A binder for this site had to satisfy both an open β-strand edge, whose backbone offered hydrogen bonds, and a greasy sheet face with polar and charged groups around it. The target was a putative tRNA modification GTPase, MnmE, from Erysipelotrichaceae, possibly a single domain of it. All structures and binding outcomes here came from computation, not experiment.

Target sequence: MFENTIAAISTSLQDGAISIIRLSGDQAIEITQKIFDRNIMNAKSHTIHYGFIIDPDKNPVDEVLISIFRAPKTYTREDIVEINCHGGTFITRKILSMALSAGADLAKPGEFTQRAFYHGRIDLSQAEAVQDMIEASNNTAATMAIHGIKGSVKKITPTFD

Starting 63-residue minibinder: QFYSIPFRVDFGDGETYEVELEAKDGDPENPTIKITKKKKPKNKKAFKMLFLLAYLLALRFFQ

Modelled complex:
């Protein structure tokens, strides 16, 4: 249905917190493989892989946990990869830039939800409700993430998928 | 009612670890996180990162 794989930063950026770069699409795992130091091409759904994001010069960029979610049991009904890194504005944006250079397109606002709708995971009424909840709960989700982390008082700014 | 989502975790040390996210009746603010391991991972920083990730996943999956 969609030919391209999209990527975006999914959580707020702060030093010492986890930042998440999410990819969705048929090439999500392949694109991530190009920038990750361990083999994930055959990784099963709902697996988490420790390793390093590596730049074109083979230098480690950050220590990450890679979460693999294989279609169709995903939010978008597509393969989803999440790159969980230590954060910091520079490092998180660098990893996003590397994913884009490896073949992902930057997600448009609400594009993850748009794909969920088109692939039949949700209908139009649900898509509108989820979008309203995302807008309303971005502040609530940020508050809950801060409370749940305990011992780390960081501002987390949710982004639309 | 309990909802459970298992994840398998590969730290690259040849061992497989399991993380199980549980929530009582869809309460995303109080998930139970159960980590089962056969061998203690040597990388404490990565293990702490895993625990934080498990909590964020529970918030997302059970909201």
């Amino acid at each position: 249905m969609f030919e391209n794989t999209i990527a975006a930063i999914s959580t707020s950026l702060q030093d010492g917190a986890i930042s998440i770069i999410r990819l969705s699409g048929d090439q999500a795992i392949e694109i991530t493989q190009k920038i990750f130091d361990r083999n994930i091409m055959n990784a099963k759904s709902h697996t988490i892989h420790y390793g390093f994001i590596i730049d074109p010069d083979k230098n480690p960029v950050d220590e990450v946990l890679i979460s693999i979610f294989r279609a169709p049991k995903t939010y978008t009904r597509e393969d989803i990869v999440e790159i969980n890194c230590h954060g910091g504005t520079f490092i998180t944006r660098k990893i996003l830039s590397m994913a884009l250079s490896a073949g992902a397109d930057l997600a448009k606002p609400g594009e993850f939800t748009q794909r969920a709708f088109y692939h039949g995971r949700i209908d139009l009424s649900q898509a509108e409700a989820v979008q309203d909840m995302i807008e309303a709960s971005n502040n609530t989700a940020a508050t809950m993430a801060i409370h749940g982390i305990k011992g780390s008082v960081k501002k987390i700014t949710p982004t639309f998928d | 009612q309990f909802y459970s989502i298992p994840f398998r975790v590969d730290f690259g040390d040849g061992e497989t670890y399991e993380v199980e996210l549980e929530a009582k009746d869809g309460d995303p603010e109080n998930p139970t996180i159960k980590i089962t391991k056969k061998k203690k991972p040597k990388n404490k920083k990565a293990f702490k990162m895993l625990f934080l990730l498990a909590y964020l996943l529970a918030l997302r999956f059970f909201q």

The binder's first strand paired with the target's His46 to Tyr50, while its helix lay across the sheet. Every substitution below was in the binder, and each mutant was built from and compared with the running best, initially the starting design.

## Mutant 1: positions 7 and 45

This mutant combined Phe7 to Tyr and Lys45 to Ile. Phe7 had packed against the target's His46, Ile48 and Phe69, while Lys45 touched its His86 and formed a salt bridge with its Glu63. Binding was predicted to be far weaker, and no reliable pose emerged. The lost charge pair or an awkwardly buried hydroxyl could have been responsible.

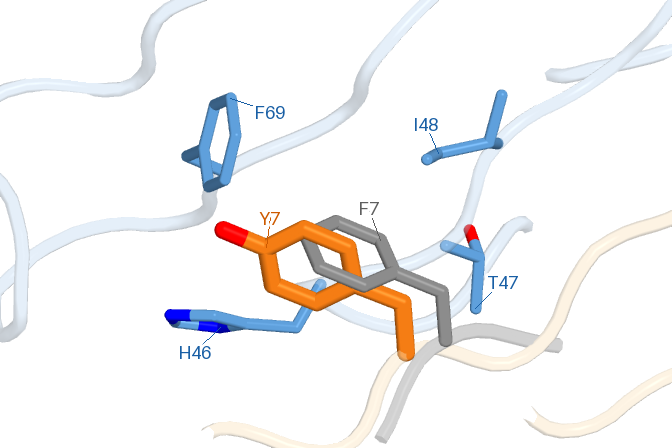
Phe7 to Tyr beside the target's His46, Ile48 and Phe69, with the old side chain gray, the new one orange and target residues blue. These views use one predicted model apiece and draw its polar contacts as dashes; the text goes by what most predictions agree on, which may be fewer bonds.

## Mutant 2: positions 9 and 29

Val9 to Leu changed a strand residue resting on the target's Ile48, and Glu29 to Met a loop residue without steady contact. The pair was expected to hurt badly. The complex could not be modelled confidently, but leucine is longer than valine and less suited to strands, which may have mattered.

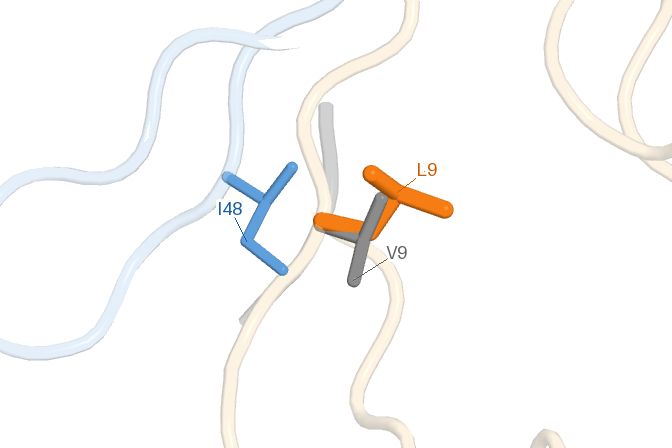
Val9 to Leu beside the target's Ile48.

## Mutant 3: positions 9 and 29

The same positions received Val9 to Tyr and Glu29 to Asp. By the model, this mutant was much less likely to bind, and its placement was uncertain. Both replacements for Val9 were larger, suggesting limited room near the target's Ile48, although position 29 changed each time too.

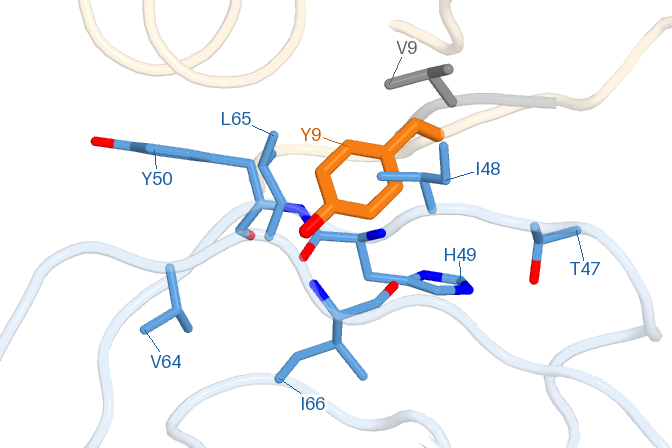
Val9 to Tyr, laid onto the earlier pose, near the target's Ile48, Tyr50 and Leu65.

## Mutant 4: position 53

Leu53 to Val shortened a helix residue that touched the target's Ile48, Leu65 and Asn84. Tighter binding was predicted, and this became the running best. In a shifted pose, Val53 kept Leu65 and Asn84 but left Ile48, and the binder's Leu50 lost the target's Leu65. Since contacts were lost, the gain perhaps reflected easier seating of the helix over a smaller side chain.

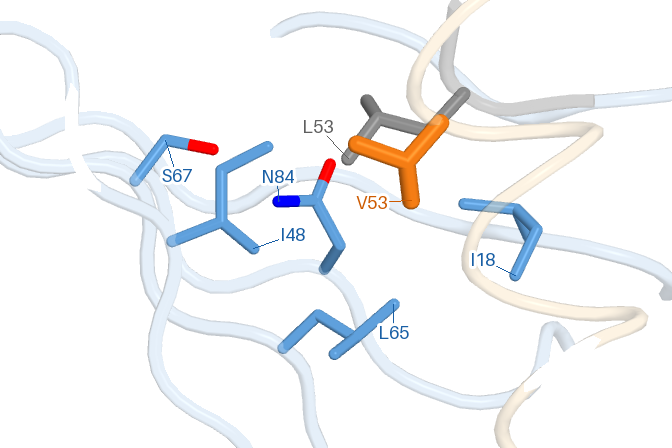
Leu53 to Val among the target's Ile48, Leu65 and Asn84.

## Mutant 5: positions 7 and 34

Phe7 to Thr removed the ring lying against the target's His46, Ile48 and Phe69; Lys34 to Gln altered a residue with no steady partner. The model made binding far less likely and gave no dependable pose. Threonine probably could not cover that patch, though its effect was not isolated.

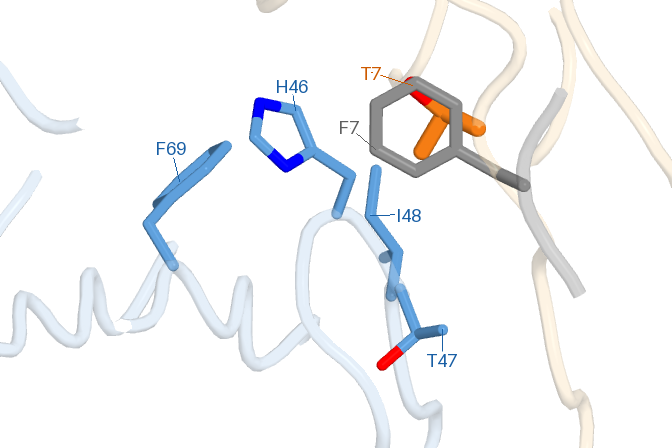
Phe7 to Thr beside the target's His46, Ile48 and Phe69.

## Mutant 6: position 35

Ile35 to Val trimmed a third-strand residue whose backbone hydrogen-bonded to the target's Thr159. This was expected to hurt. The pose moved, and Val35 had no steady contact. Valine has the same backbone groups, so any effect on that bond was presumably indirect, through packing in this particular design.

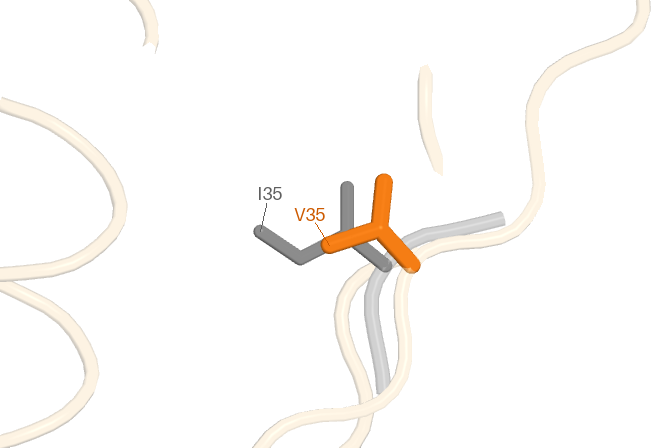
Ile35 to Val, with the old binder laid onto the new pose and no target residue close enough to draw.

## Mutant 7: positions 35 and 49

Ile35 to Asn came with Met49 to Val. Besides Ile35's backbone bond to the target's Thr159, this involved Met49's packing on its Ile18, Val64, Leu65 and Cys85. The mutant was predicted to bind much more weakly, with no convincing pose. Valine plausibly lacked methionine's flexible reach, while asparagine may have unsettled the binder's strand.

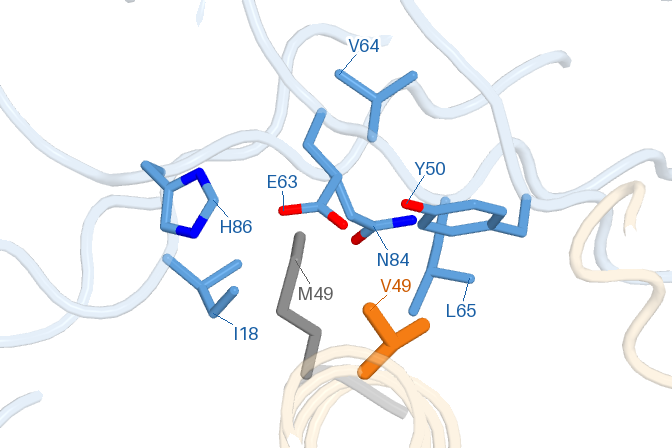
Met49 to Val, laid onto the earlier pose, near the target's Ile18, Val64 and Leu65.

## Mutant 8: positions 33 and 59

Ile33 to Gln replaced a residue grazing the target's Ile156 and Thr157, and Leu59 to Met one without steady contact. Together they were expected to hurt greatly, and the binding mode was unresolved. Such sparse contacts explained little; the binder's own core may have suffered.

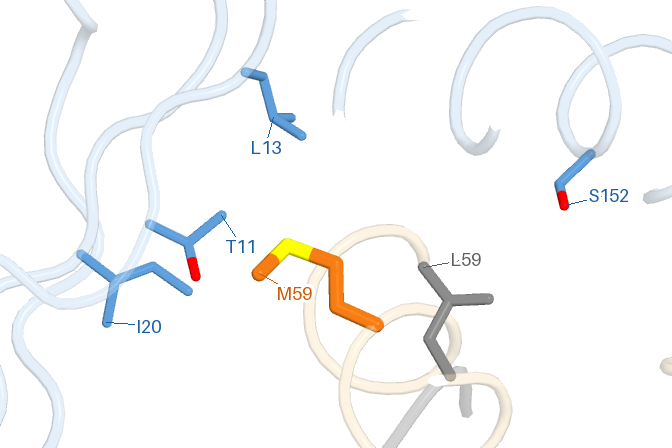
Leu59 to Met, laid onto the earlier pose, near the target's Leu13, Ile20 and Ser152.

## Mutant 9: position 47

Phe47 to Glu put a charge on the helix, at a position with no lasting target contact. On its own, it made binding far less likely, by the model, and left no trustworthy pose. The ring may have supported the fold, a role that a carboxylate would fill poorly.

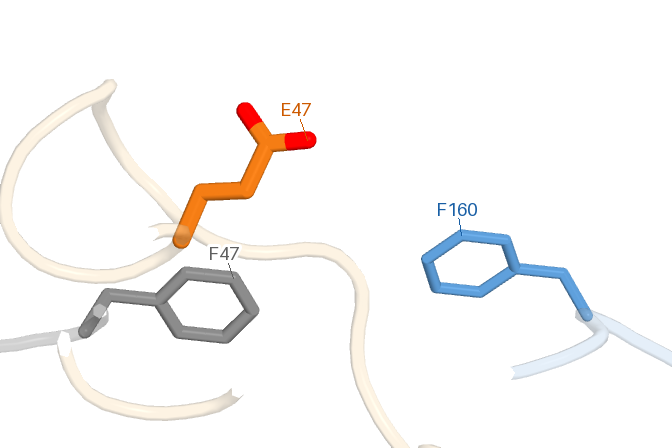
Phe47 to Glu near the target's Phe160.

## Mutant 10: position 10

Asp10 to His changed a residue whose backbone bonded to the target's Ile48 and Tyr50. Predicted binding was about the same, and the substitution was not kept. His10 preserved those bonds and touched the target's His49; the binder's Met49 and Leu50 also picked up the target's Asn84 and Leu65, respectively. The backbone seemingly mattered more here than the side chain.

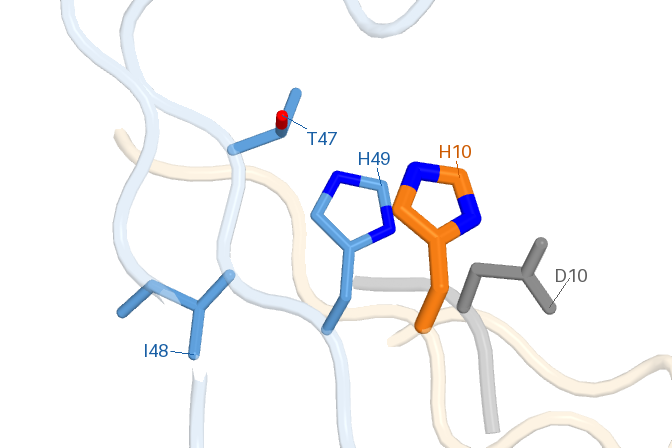
Asp10 to His beside the target's Thr47, Ile48 and His49.

## Mutant 11: positions 36 and 46

Thr36 to Arg was paired with Ala46 to Asp. Thr36 had brushed the target's Thr159 and Asp161, and Ala46 had packed on its Tyr50. Much weaker binding was predicted, without a settled pose. Aspartate may have been crowded against that ring and repelled by the target's Glu63, but the arginine could also have contributed.

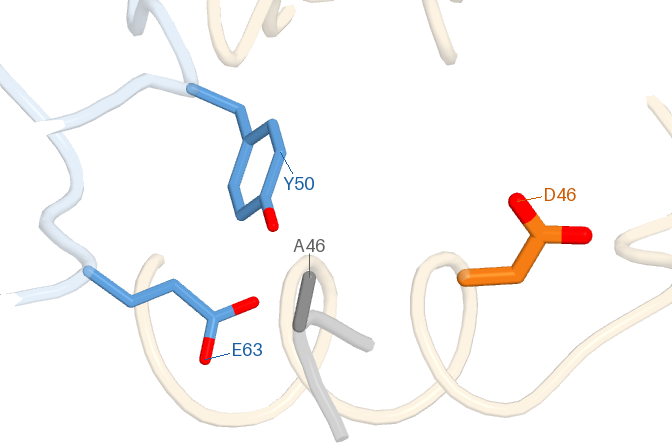
Ala46 to Asp, laid onto the earlier pose, near the target's Tyr50 and Glu63.

## Mutant 12: positions 34 and 51

Lys34 to Leu affected a residue with no steady partner, whereas Phe51 to Trp enlarged a ring touching the target's Ile156. The combination was expected to hurt severely, and the model could not place it confidently. Tryptophan may have been too bulky, though Lys34 had also been replaced in the similarly affected mutant 5.

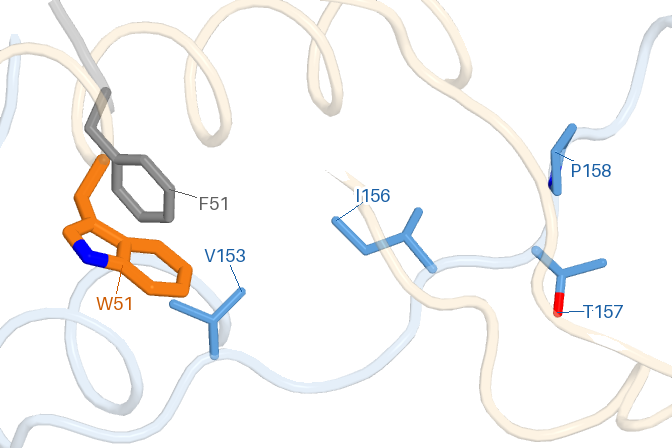
Phe51 to Trp near the target's Val153, Ile156 and Pro158.

## Mutant 13: positions 37 and 52

Lys37 to Gly stripped a loop side chain lacking steady contact, and Leu52 to Arg changed a helix residue lying on the target's Ile18. This mutant was predicted to bind far more tightly and became the running best, carrying Val53 along. The pose shifted: Gly37 grazed the target's Thr159, Arg52 still packed on Ile18, and the binder's Leu50 regained the target's Leu65. Glycine may have relaxed the loop, and arginine's hydrocarbon stem could stand in for leucine, but neither could be credited alone.

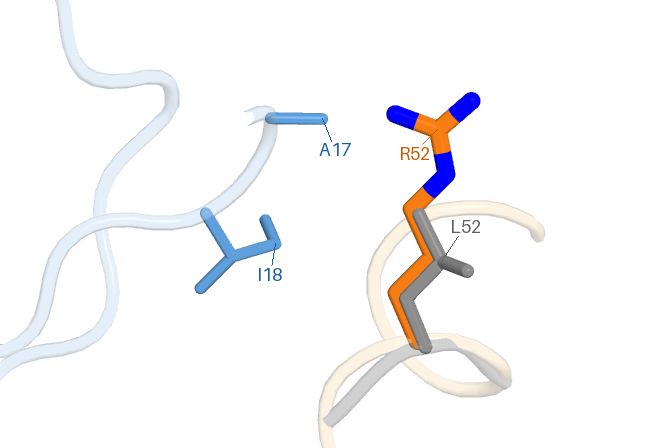
Leu52 to Arg, with the old binder laid onto the new pose, beside the target's Ala17 and Ile18.

## Mutant 14: position 2

Phe2 to Val shrank a residue with no steady target contact. It was expected neither to help nor to hurt appreciably, and was not retained. Val2 made no steady contact either, consistent with a position outside the interface.

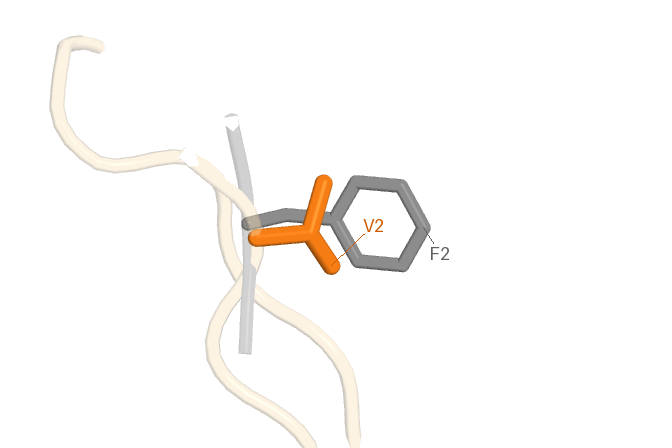
Phe2 to Val, with the old binder laid onto the new pose and no target residue within drawing range.

## Mutant 15: positions 6 and 40

Pro6 to Tyr accompanied Lys40 to Pro. Pro6 had only skimmed the target's His46, and Lys40 had no regular partner. Binding was about equally likely, by the model, so the running best stood. In a shifted pose, Tyr6 still skimmed His46 and Pro40 met the target's Phe160, peripheral contacts that apparently added little.

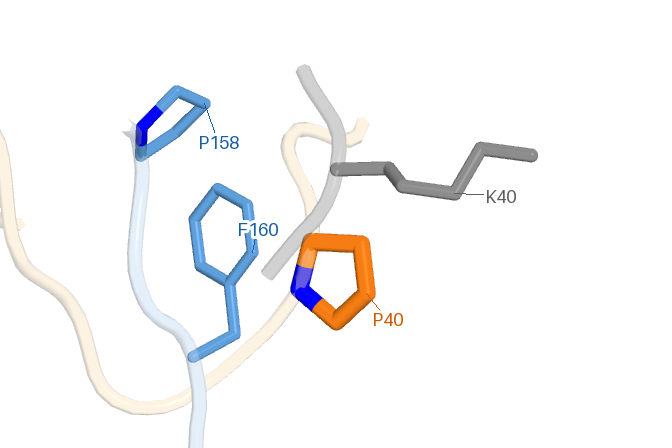
Lys40 to Pro near the target's Pro158 and Phe160.

## Mutant 16: positions 35 and 56

Ile35 to Val returned, with Leu56 to Ile. In the running best, Ile35 lightly touched the target's Ile156 and Thr157, and Leu56 packed on its Ile18. Predicted binding hardly moved, and neither substitution was adopted. Val35 formed a backbone bond with the target's Thr159, while Ile56 reached both Ile18 and Ile20. Valine's earlier cost may therefore have depended on the pose, or been offset by Ile56.

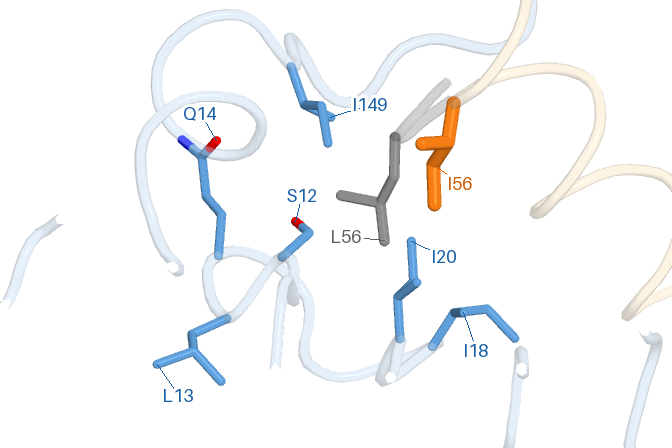
Leu56 to Ile near the target's Leu13, Ile18 and Ile20.

## Mutant 17: position 30

Asn30 to Arg lengthened a loop residue without steady contact. No real change in binding was predicted, and the running best remained. Arg30 only brushed the target's Gly151, Ser152 and Lys154, probably too lightly to matter.

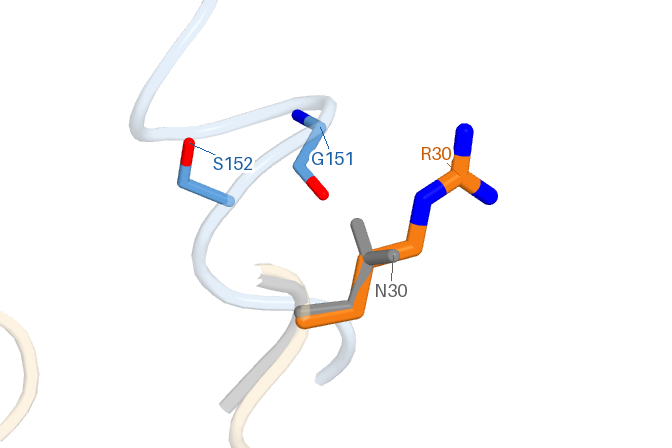
Asn30 to Arg, with the old binder laid onto the new pose, near the target's Gly151 and Ser152.

## What the target wanted

The overall best was mutant 13, carrying Leu53 to Val, Lys37 to Gly and Leu52 to Arg. It had a confidently modelled interface and was predicted to bind far more tightly than the starting design.

Final sequence: QFYSIPFRVDFGDGETYEVELEAKDGDPENPTIKITGKKKPKNKKAFKMLFRVAYLLALRFFQ

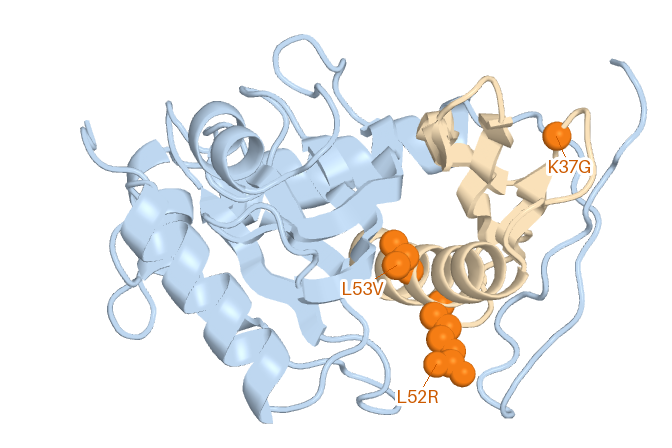
The final complex, with the target pale blue, the binder pale orange and side chains differing from the start as orange spheres.

The predictions favored a binder strand whose backbone, at positions 8 and 10, paired with the target's His46, Ile48 and Tyr50. Nonpolar side chains accompanied it: the binder's Phe7 and compact Val9 on the target's Ile48, and Phe11 on its Tyr50.

On the helix, they favored small Ala46 against the target's Tyr50, flexible Met49 reaching between its Ile18 and Leu65, and Leu50 and a short Val53 over its Leu65. Arg52, favored together with loop Gly37, joined Leu56 on the target's Ile18. The binder's positive Lys45 and Arg60 met the target's Glu63 and Glu82, respectively.

The predictions argued against putting glutamate in place of the binder's Phe47. More tentatively, since the evidence came from paired substitutions, they disfavored replacing Phe7 or Lys45, enlarging Val9 or Phe51, charging Ala46, shortening Met49, or making Ile33 or Ile35 polar. Extra contacts at the rim brought no clear predicted gain.